# Designing a minibinder against a VOC domain-containing protein

The starting design is an 82-residue minibinder that meets its target, a VOC domain-containing protein, with a strand, a loop and a helix. All structures and binding effects described here are computed, and none has been measured.

Target sequence: MHVPEGFGVVTPYIFADGAEKYVRFLEAAFDAREIGRSMAPNGRIANCQLQFSVTTIMISEASEQFPATRAAHYLYVADADAAMAKAVQAGAEKIMDVGDMPYGDRQGGVRDPAGNIWWVSQRLTDEPYF

Starting binder sequence: MQLIYQVASEDGAALDIYEEDGFFLLQQARYNPESGEYEPVNEVPFPLPYKSEEVLERKLRRFARTQTKKTGFKVELKKFER

Structure prediction before any mutation:
């Protein structure tokens, strides 16, 4: 089995209305870095790959056949307070205040301009959740 | 949803823990001194990964102690009867 370097066996694939603007938002909000793209003949993003540290996700322009994705993501960060502030500054709406949680995370949450949820979490321990 | 635990800090911050259909749910809350009640600060509760009340209670008790030491505010666990 071959999985490209930087990808997971399960790799998120997001359809977004206005994918170009959404890619720029993700770069500003979460320090995602675009590593490549292909364009459809109509000038829309066919596939754009964004790297979040060591993990890659895929983004395509939504269509009537493949409508915009509505999902939630659990994003691990080094500093939850800083990452939450950055996401809000980039245009995300806070839906959960940053706070310490009984499962060992300092976590907040945002809803992004595309309607996707990001739980922004700083793991405070090396213990498993269970 | 039935409220089964609260972890409350002297500074007015709290975590309200509910049970619904076999799931445990966490909601952030804050004490309102005008009403004398805790009010939610987020729209919907967050699901917790615990499957037994015994495990949940143990985690909440540890959390209350840790938060007391970390913040210097007294943080207490309250259990509610059904």
């Amino acid at each position: 089995m071959h999985v490209p370097e930087g990808f997971g066996v399960v790799t998120p694939y997001i359809f977004a209305d206005g994918a170009e603007k959404y890619v720029r938002f993700l770069e500003a909000a979460f320090d995602a870095r675009e590593i490549g793209r292909s364009m459809a003949p109509n000038g829309r993003i066919a596939n754009c790959q964004l790297q979040f540290s060591v993990t890659t996700i895929m983004i395509s322009e939504a269509s009537e056949q493949f409508p915009a994705t509505r999902a939630a993501h659990y994003l691990y960060v080094a500093d939850a307070d800083a990452a939450m502030a950055k996401a809000v500054q980039a245009g995300a709406e806070k839906i959960m205040d940053v706070g310490d949680m009984p499962y060992g995370d300092r976590q907040g949450g945002v809803r992004d301009p595309a309607g996707n949820i990001w739980w922004v979490s700083q793991r405070l321990t090396d213990e498993p959740y269970f | 949803m039935q409220l089964i635990y609260q972890v409350a800090s002297e500074d007015g911050a709290a975590l309200d823990i509910y049970e619904e259909d076999g799931f445990f749910l966490l909601q952030q809350a804050r004490y309102n001194p005008e009403s004398g009640e805790y009010e939610p600060v987020n729209e919907v509760p967050f699901p917790l990964p615990y499957k037994s009340e015994e495990v949940l209670e143990r985690k909440l008790r540890r959390f209350a102690r840790t938060q007391t030491k970390k913040t210097g505010f007294k943080v207490e666990l309250k259990k509610f009867e059904r």

On the binder's third strand, Leu26 rests against target Met101 and Pro102, while Gln28 hydrogen-bonds to the backbone of target Asp97. In the loop, Phe46 lies against target Tyr103, Gln107 and Trp119, Leu48 against Tyr103, and Pro49 against Phe130. From the helix, Leu60, Phe63 and Gln67 cover the target's Asp100 to Pro102 stretch, and Lys70 forms a salt bridge with Asp100.

Mutations are always in the binder, and each design is compared with its parent, the best design up to that point.

## 1. Leu15Phe + Phe46Leu + Lys70Asp

With these mutations in place, the binder is predicted to fall far short of the parent. It has no reliable docked position, so the explanation rests on the old contacts. Binder Leu15 only grazes the target, but Phe46Leu removes a ring from target Tyr103 and Trp119, and Lys70Asp turns the salt-bridge partner of target Asp100 into a like charge. Either could be costly.

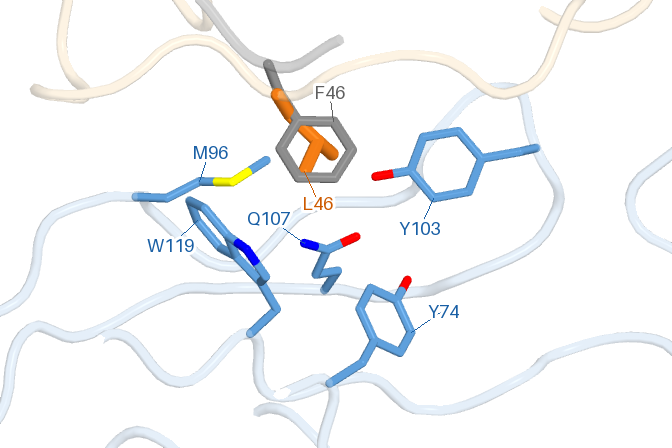
Phe46Leu beside target Tyr103, Gln107 and Trp119, with the old side chain gray, the new one orange and target residues blue. Only one of the repeated predictions is pictured each time, with dashes for its possible hydrogen bonds; the description keeps to bonds found in a majority of the models.

## 2. Pro49Leu + Leu60Ala + Phe63Tyr

Carrying these mutations, the binder is expected to interact much more weakly than the parent. Its placement becomes uncertain. The loop loses a rigid proline beside target Phe130, while the helix shrinks one side chain and adds a hydroxyl to another, both next to target Pro102. Their separate effects are unknown.

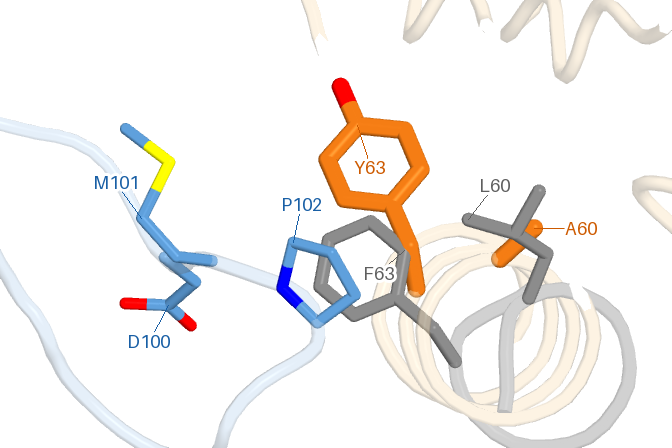
Phe63Tyr and Leu60Ala, overlaid on the parent's pose, with target Asp100, Met101 and Pro102.

## 3. Leu26Tyr + Leu48Lys + Arg62Tyr

The predicted effect of these mutations on affinity is detrimental. No convincing complex emerges. Binder Arg62 only brushes target Glu127 in the parent, so the leucines are likelier causes: one becomes a bulky ring at target Met101 and Pro102, the other a charge beside target Tyr103.

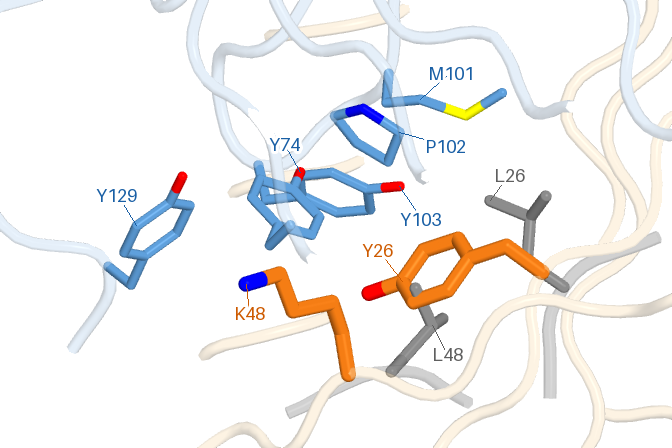
Leu26Tyr and Leu48Lys near target Met101, Pro102 and Tyr103.

## 4. Tyr50Phe

Once Tyr50Phe is made, the binder should grip the target more tightly than the parent in the model. In the binder's loop, tyrosine only skims target Pro102, Tyr103 and Tyr129, whereas phenylalanine settles against Pro102 and Tyr103. Losing the hydroxyl, which is costly to bury without a partner, probably lets the ring sit closer. Binder Gln67 also gains a hydrogen bond to target Asp100. This design becomes the parent.

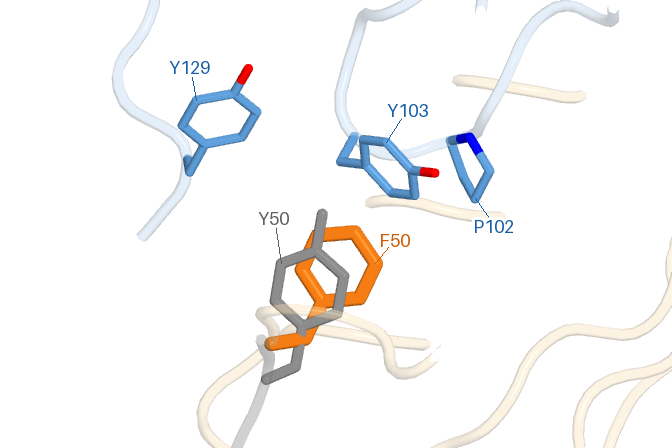
Tyr50Phe with target Pro102, Tyr103 and Tyr129.

## 5. Pro49Ile

The binder with Pro49Ile is a much weaker predicted hit than the parent. Proline lies against target Tyr103 and Phe130, and with isoleucine the binder no longer docks convincingly. Hydrophobicity alone is evidently not enough. Proline may hold the loop in shape, or its compact ring may fit these aromatics better.

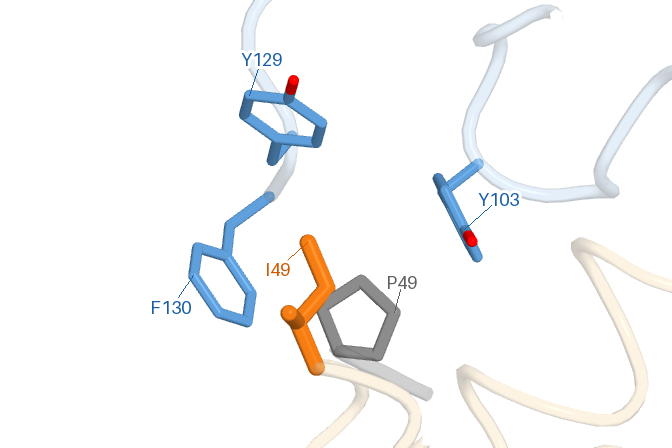
Pro49Ile with target Tyr103, Tyr129 and Phe130.

## 6. Asp16His + Ala29Met + Pro45Leu

With these mutations in place, the binder is predicted to outperform the parent by a wide margin. The sites lie on the second strand, third strand and loop, and none touches the target consistently before or after. Binder Val44 does gain contact with target Met96, perhaps because replacing the neighboring proline lets the loop shift. The contacts explain little more, and no single mutation can be credited. All three pass into the new parent.

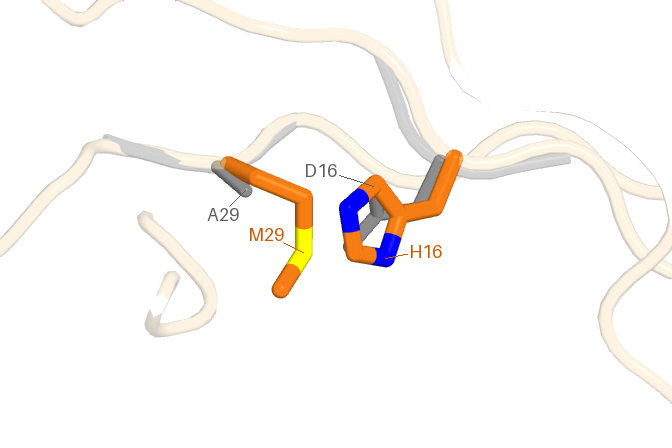
Asp16His and Ala29Met, with no target residue close enough to be drawn.

## 7. Leu26Trp + Asn42Val + Phe46Thr

Carrying these mutations, the binder forms a far weaker modelled interaction than the parent. It finds no dependable pose. Tryptophan may crowd target Met101 and Pro102, while threonine is too small to replace the ring against target Tyr103, Gln107 and Trp119. Binder Asn42 had only glancing contact with target Ile95 to Asp97.

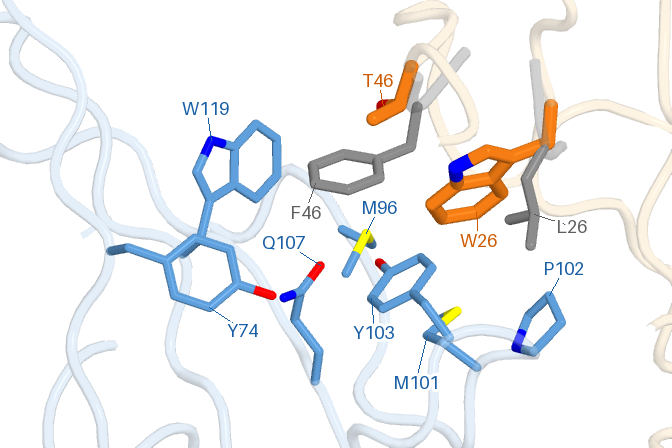
Leu26Trp and Phe46Thr with target Met101, Pro102, Tyr103 and Trp119.

## 8. Pro49Val + Phe50Tyr + Phe63Ile

The expected effect of these mutations on affinity is strongly detrimental. The binding position is unresolved. The design gives up the proline that now meets target Tyr103, Tyr129 and Phe130, restores the hydroxyl at binder position 50, and removes the ring over target Asp100 to Pro102. Designs 4 and 5 suggest that both loop changes contribute.

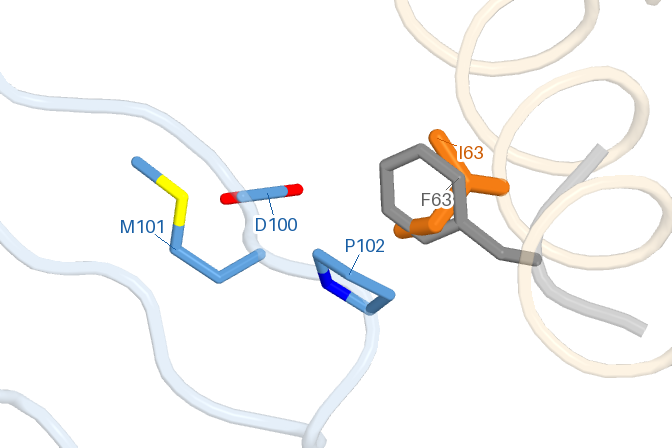
Phe63Ile with target Asp100, Met101 and Pro102.

## 9. Val41Ala + Glu43Asp + Phe50Tyr

Once these mutations are made, the binder is predicted to hold the target more loosely than the parent. In the binder's loop, alanine hardly reaches target Asp97, which valine rested against, and position 43 makes no lasting contact either way. Tyr50 draws back from target Pro102 and Tyr103. Reduced packing at positions 41 and 50 could account for the loss.

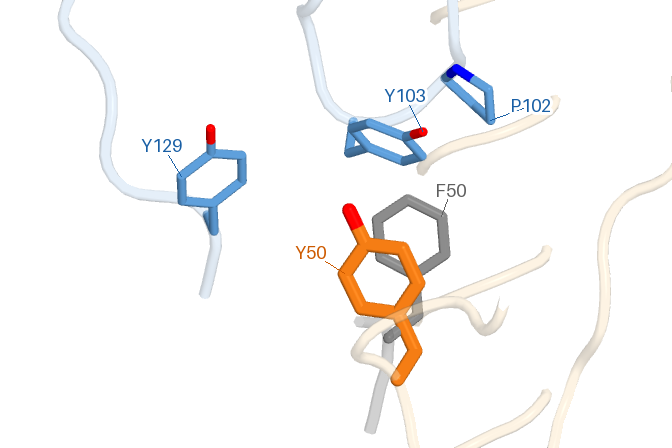
Phe50Tyr, one of this design's mutations, with target Pro102, Tyr103 and Tyr129.

## 10. Leu60Phe

The binder with Leu60Phe is computed to be a much weaker hit than the parent. Both side chains reach from the helix to target Pro102, so the contacts do not explain the drop. The larger, stiffer ring may fit poorly in a space suited to leucine.

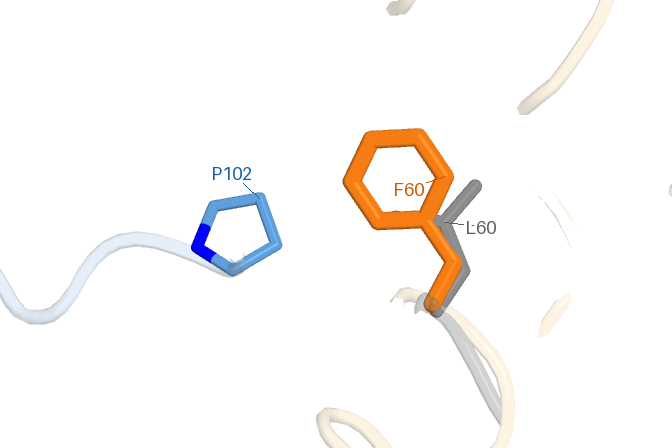
Leu60Phe with target Pro102.

## 11. Phe50Tyr

With Phe50Tyr alone in place, the binder is predicted to underperform the parent. Close packing against target Pro102 and Tyr103 again gives way to light contact with those residues and Tyr129. This mirrors design 4 and suggests that the hydroxyl could by itself explain the loss in design 9.

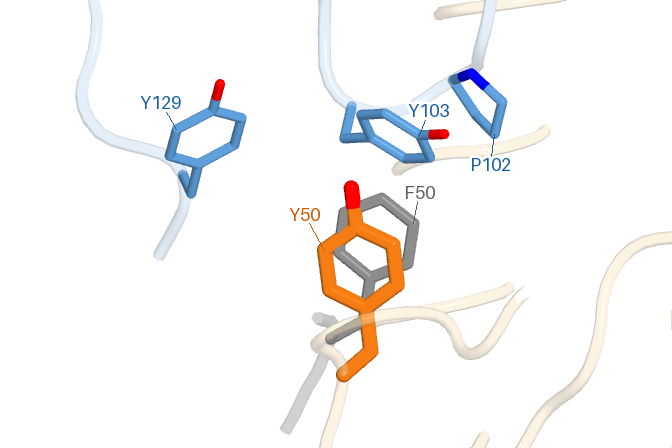
Phe50Tyr with target Pro102, Tyr103 and Tyr129.

## 12. Leu48Glu + Phe63Leu + Gln67Asn

Carrying these mutations, the binder is expected to engage the target far more weakly than the parent. The model cannot place it with confidence. A charge replaces the leucine against target Tyr103, and two helix side chains at target Asp100 become smaller. Lost nonpolar contact is a plausible cause, though it cannot be assigned to one site.

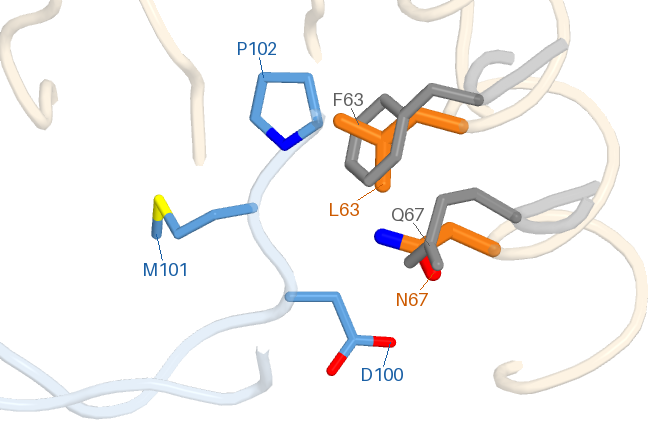
Phe63Leu and Gln67Asn with target Asp100, Met101 and Pro102.

## 13. Leu48His + Leu60Glu + Phe63Ile

The computed effect of these mutations on affinity is severely detrimental. No trustworthy pose remains. Polar side chains replace the leucines against target Tyr103 and Pro102, and the helix again loses its Phe63 ring. Together they probably strip away much of the hydrophobic cover for this target loop.

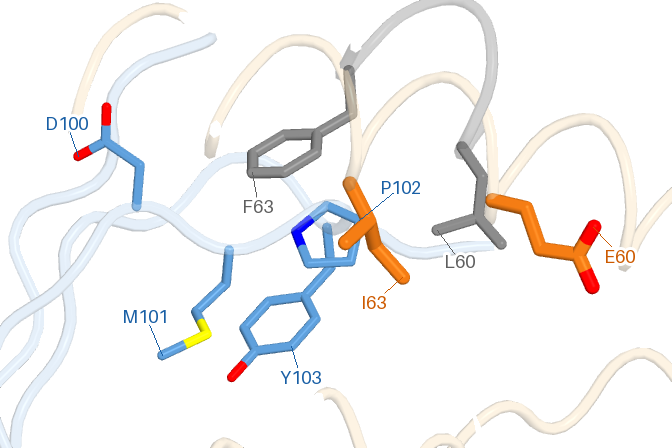
Phe63Ile and Leu60Glu, overlaid on the parent's pose, with target Asp100 to Tyr103.

## 14. Leu26Trp

Once Leu26Trp is made, the binder is predicted to grip much more loosely than the parent. Tryptophan keeps contact with target Met101 and reaches Met96 and Tyr103, but leaves Pro102, which binder Leu15 now meets. The large ring seems to disturb a close fit despite reaching new neighbors. It may also have been enough to cause the loss in design 7.

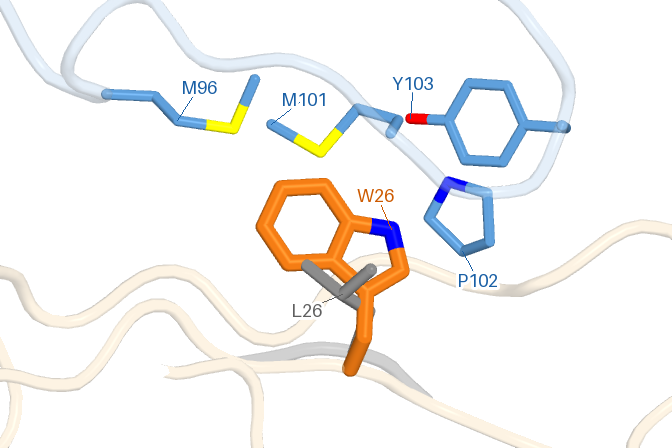
Leu26Trp with target Met96, Met101, Pro102 and Tyr103.

## 15. Leu48Ile

The binder with Leu48Ile is predicted to be a hit comparable to the parent. Isoleucine lies against target Tyr103 as leucine does, suggesting that this loop site tolerates different branching when size and nonpolar character are preserved. With no clear gain, the parent keeps leucine.

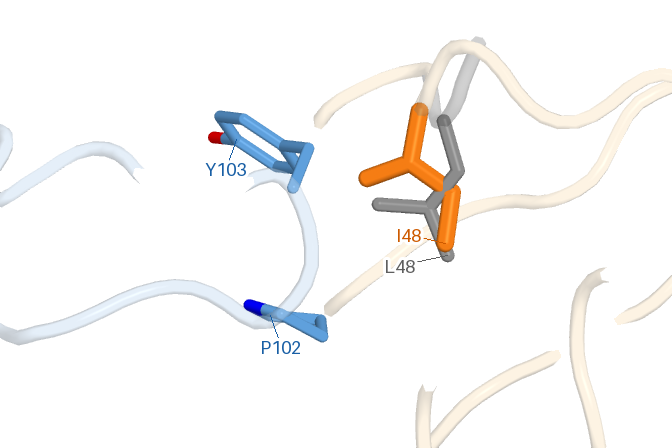
Leu48Ile with target Pro102 and Tyr103.

## 16. Gln67Glu

With Gln67Glu in place, the binder is expected to do less well than the parent. On the helix, neutral glutamine rests against target Asp100. Glutamate has nearly the same shape but brings a negative charge close to that aspartate, so repulsion is the likely cause. A new contact between binder Asn42 and target Ile95 does not make up for it.

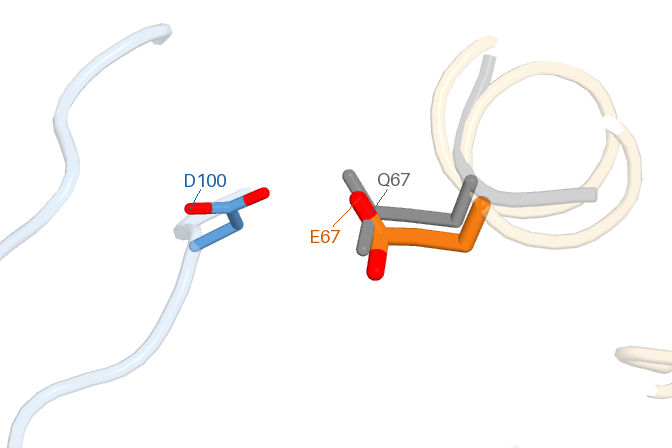
Gln67Glu with target Asp100.

## 17. Gln28Val

Carrying Gln28Val, the binder forms a much weaker predicted interaction than the parent. Glutamine reaches from the third strand to hydrogen-bond with the backbone of target Asp97 and lies against target Met101. Valine cannot make that bond and scarcely reaches the methionine. Those losses probably outweigh the contact that binder Leu15 gains with target Pro102.

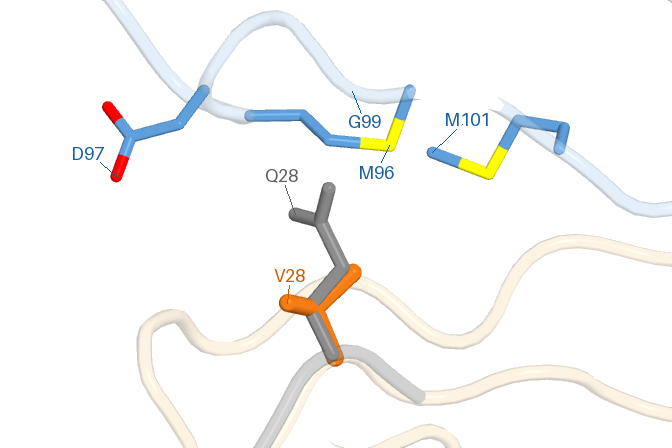
Gln28Val with target Met96, Asp97, Gly99 and Met101.

## The best design

Design 6 is the best overall, carrying Asp16His + Ala29Met + Pro45Leu + Tyr50Phe. It is predicted to bind far better than the starting design, and its interface is modelled with confidence.

Final binder sequence: MQLIYQVASEDGAALHIYEEDGFFLLQQMRYNPESGEYEPVNEVLFPLPFKSEEVLERKLRRFARTQTKKTGFKVELKKFER

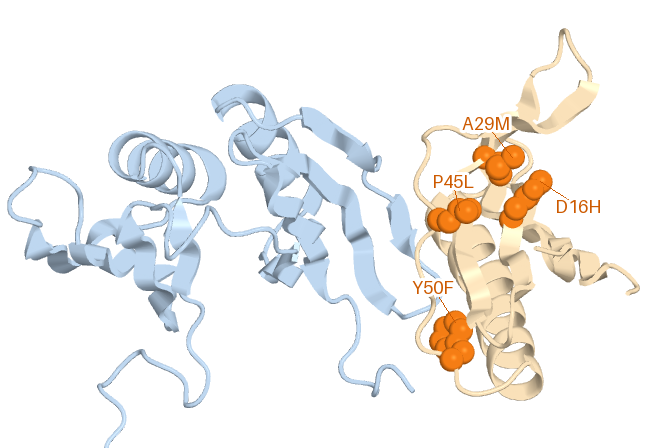
The final complex, with the target pale blue, the binder pale orange and side chains that differ from the start as orange spheres.

## What this target wants

The predictions favor closely fitted nonpolar side chains around target Met101, Pro102 and Tyr103. On the binder, that means leucine at 26 and 60, phenylalanine at 50, leucine or isoleucine at 48, and proline at 49, which also meets target Tyr129 and Phe130. Phe46 and Phe63 appear worth keeping, although they were only replaced alongside other mutations. His16, Met29 and Leu45 are favored as a set, accompanied by binder Val44 packing against target Ile95, Met96 and Trp119.

Among the polar contacts, the predictions favor binder Gln28 for its bond to the target Asp97 backbone, and neutral Gln67 beside target Asp100. The final model also has salt bridges from binder Lys70 to target Asp100 and binder Arg62 to target Glu127. Neither was tested alone, and Lys70 also lies near the like charge of target Arg106.

The predictions argue against large rings at binder positions 26 and 60, a hydroxyl on the ring at 50, replacing Pro49, a short nonpolar residue at 28, and negative charge facing target Asp100. Polar residues at 48 also look unfavorable, though that evidence comes only from combined mutations.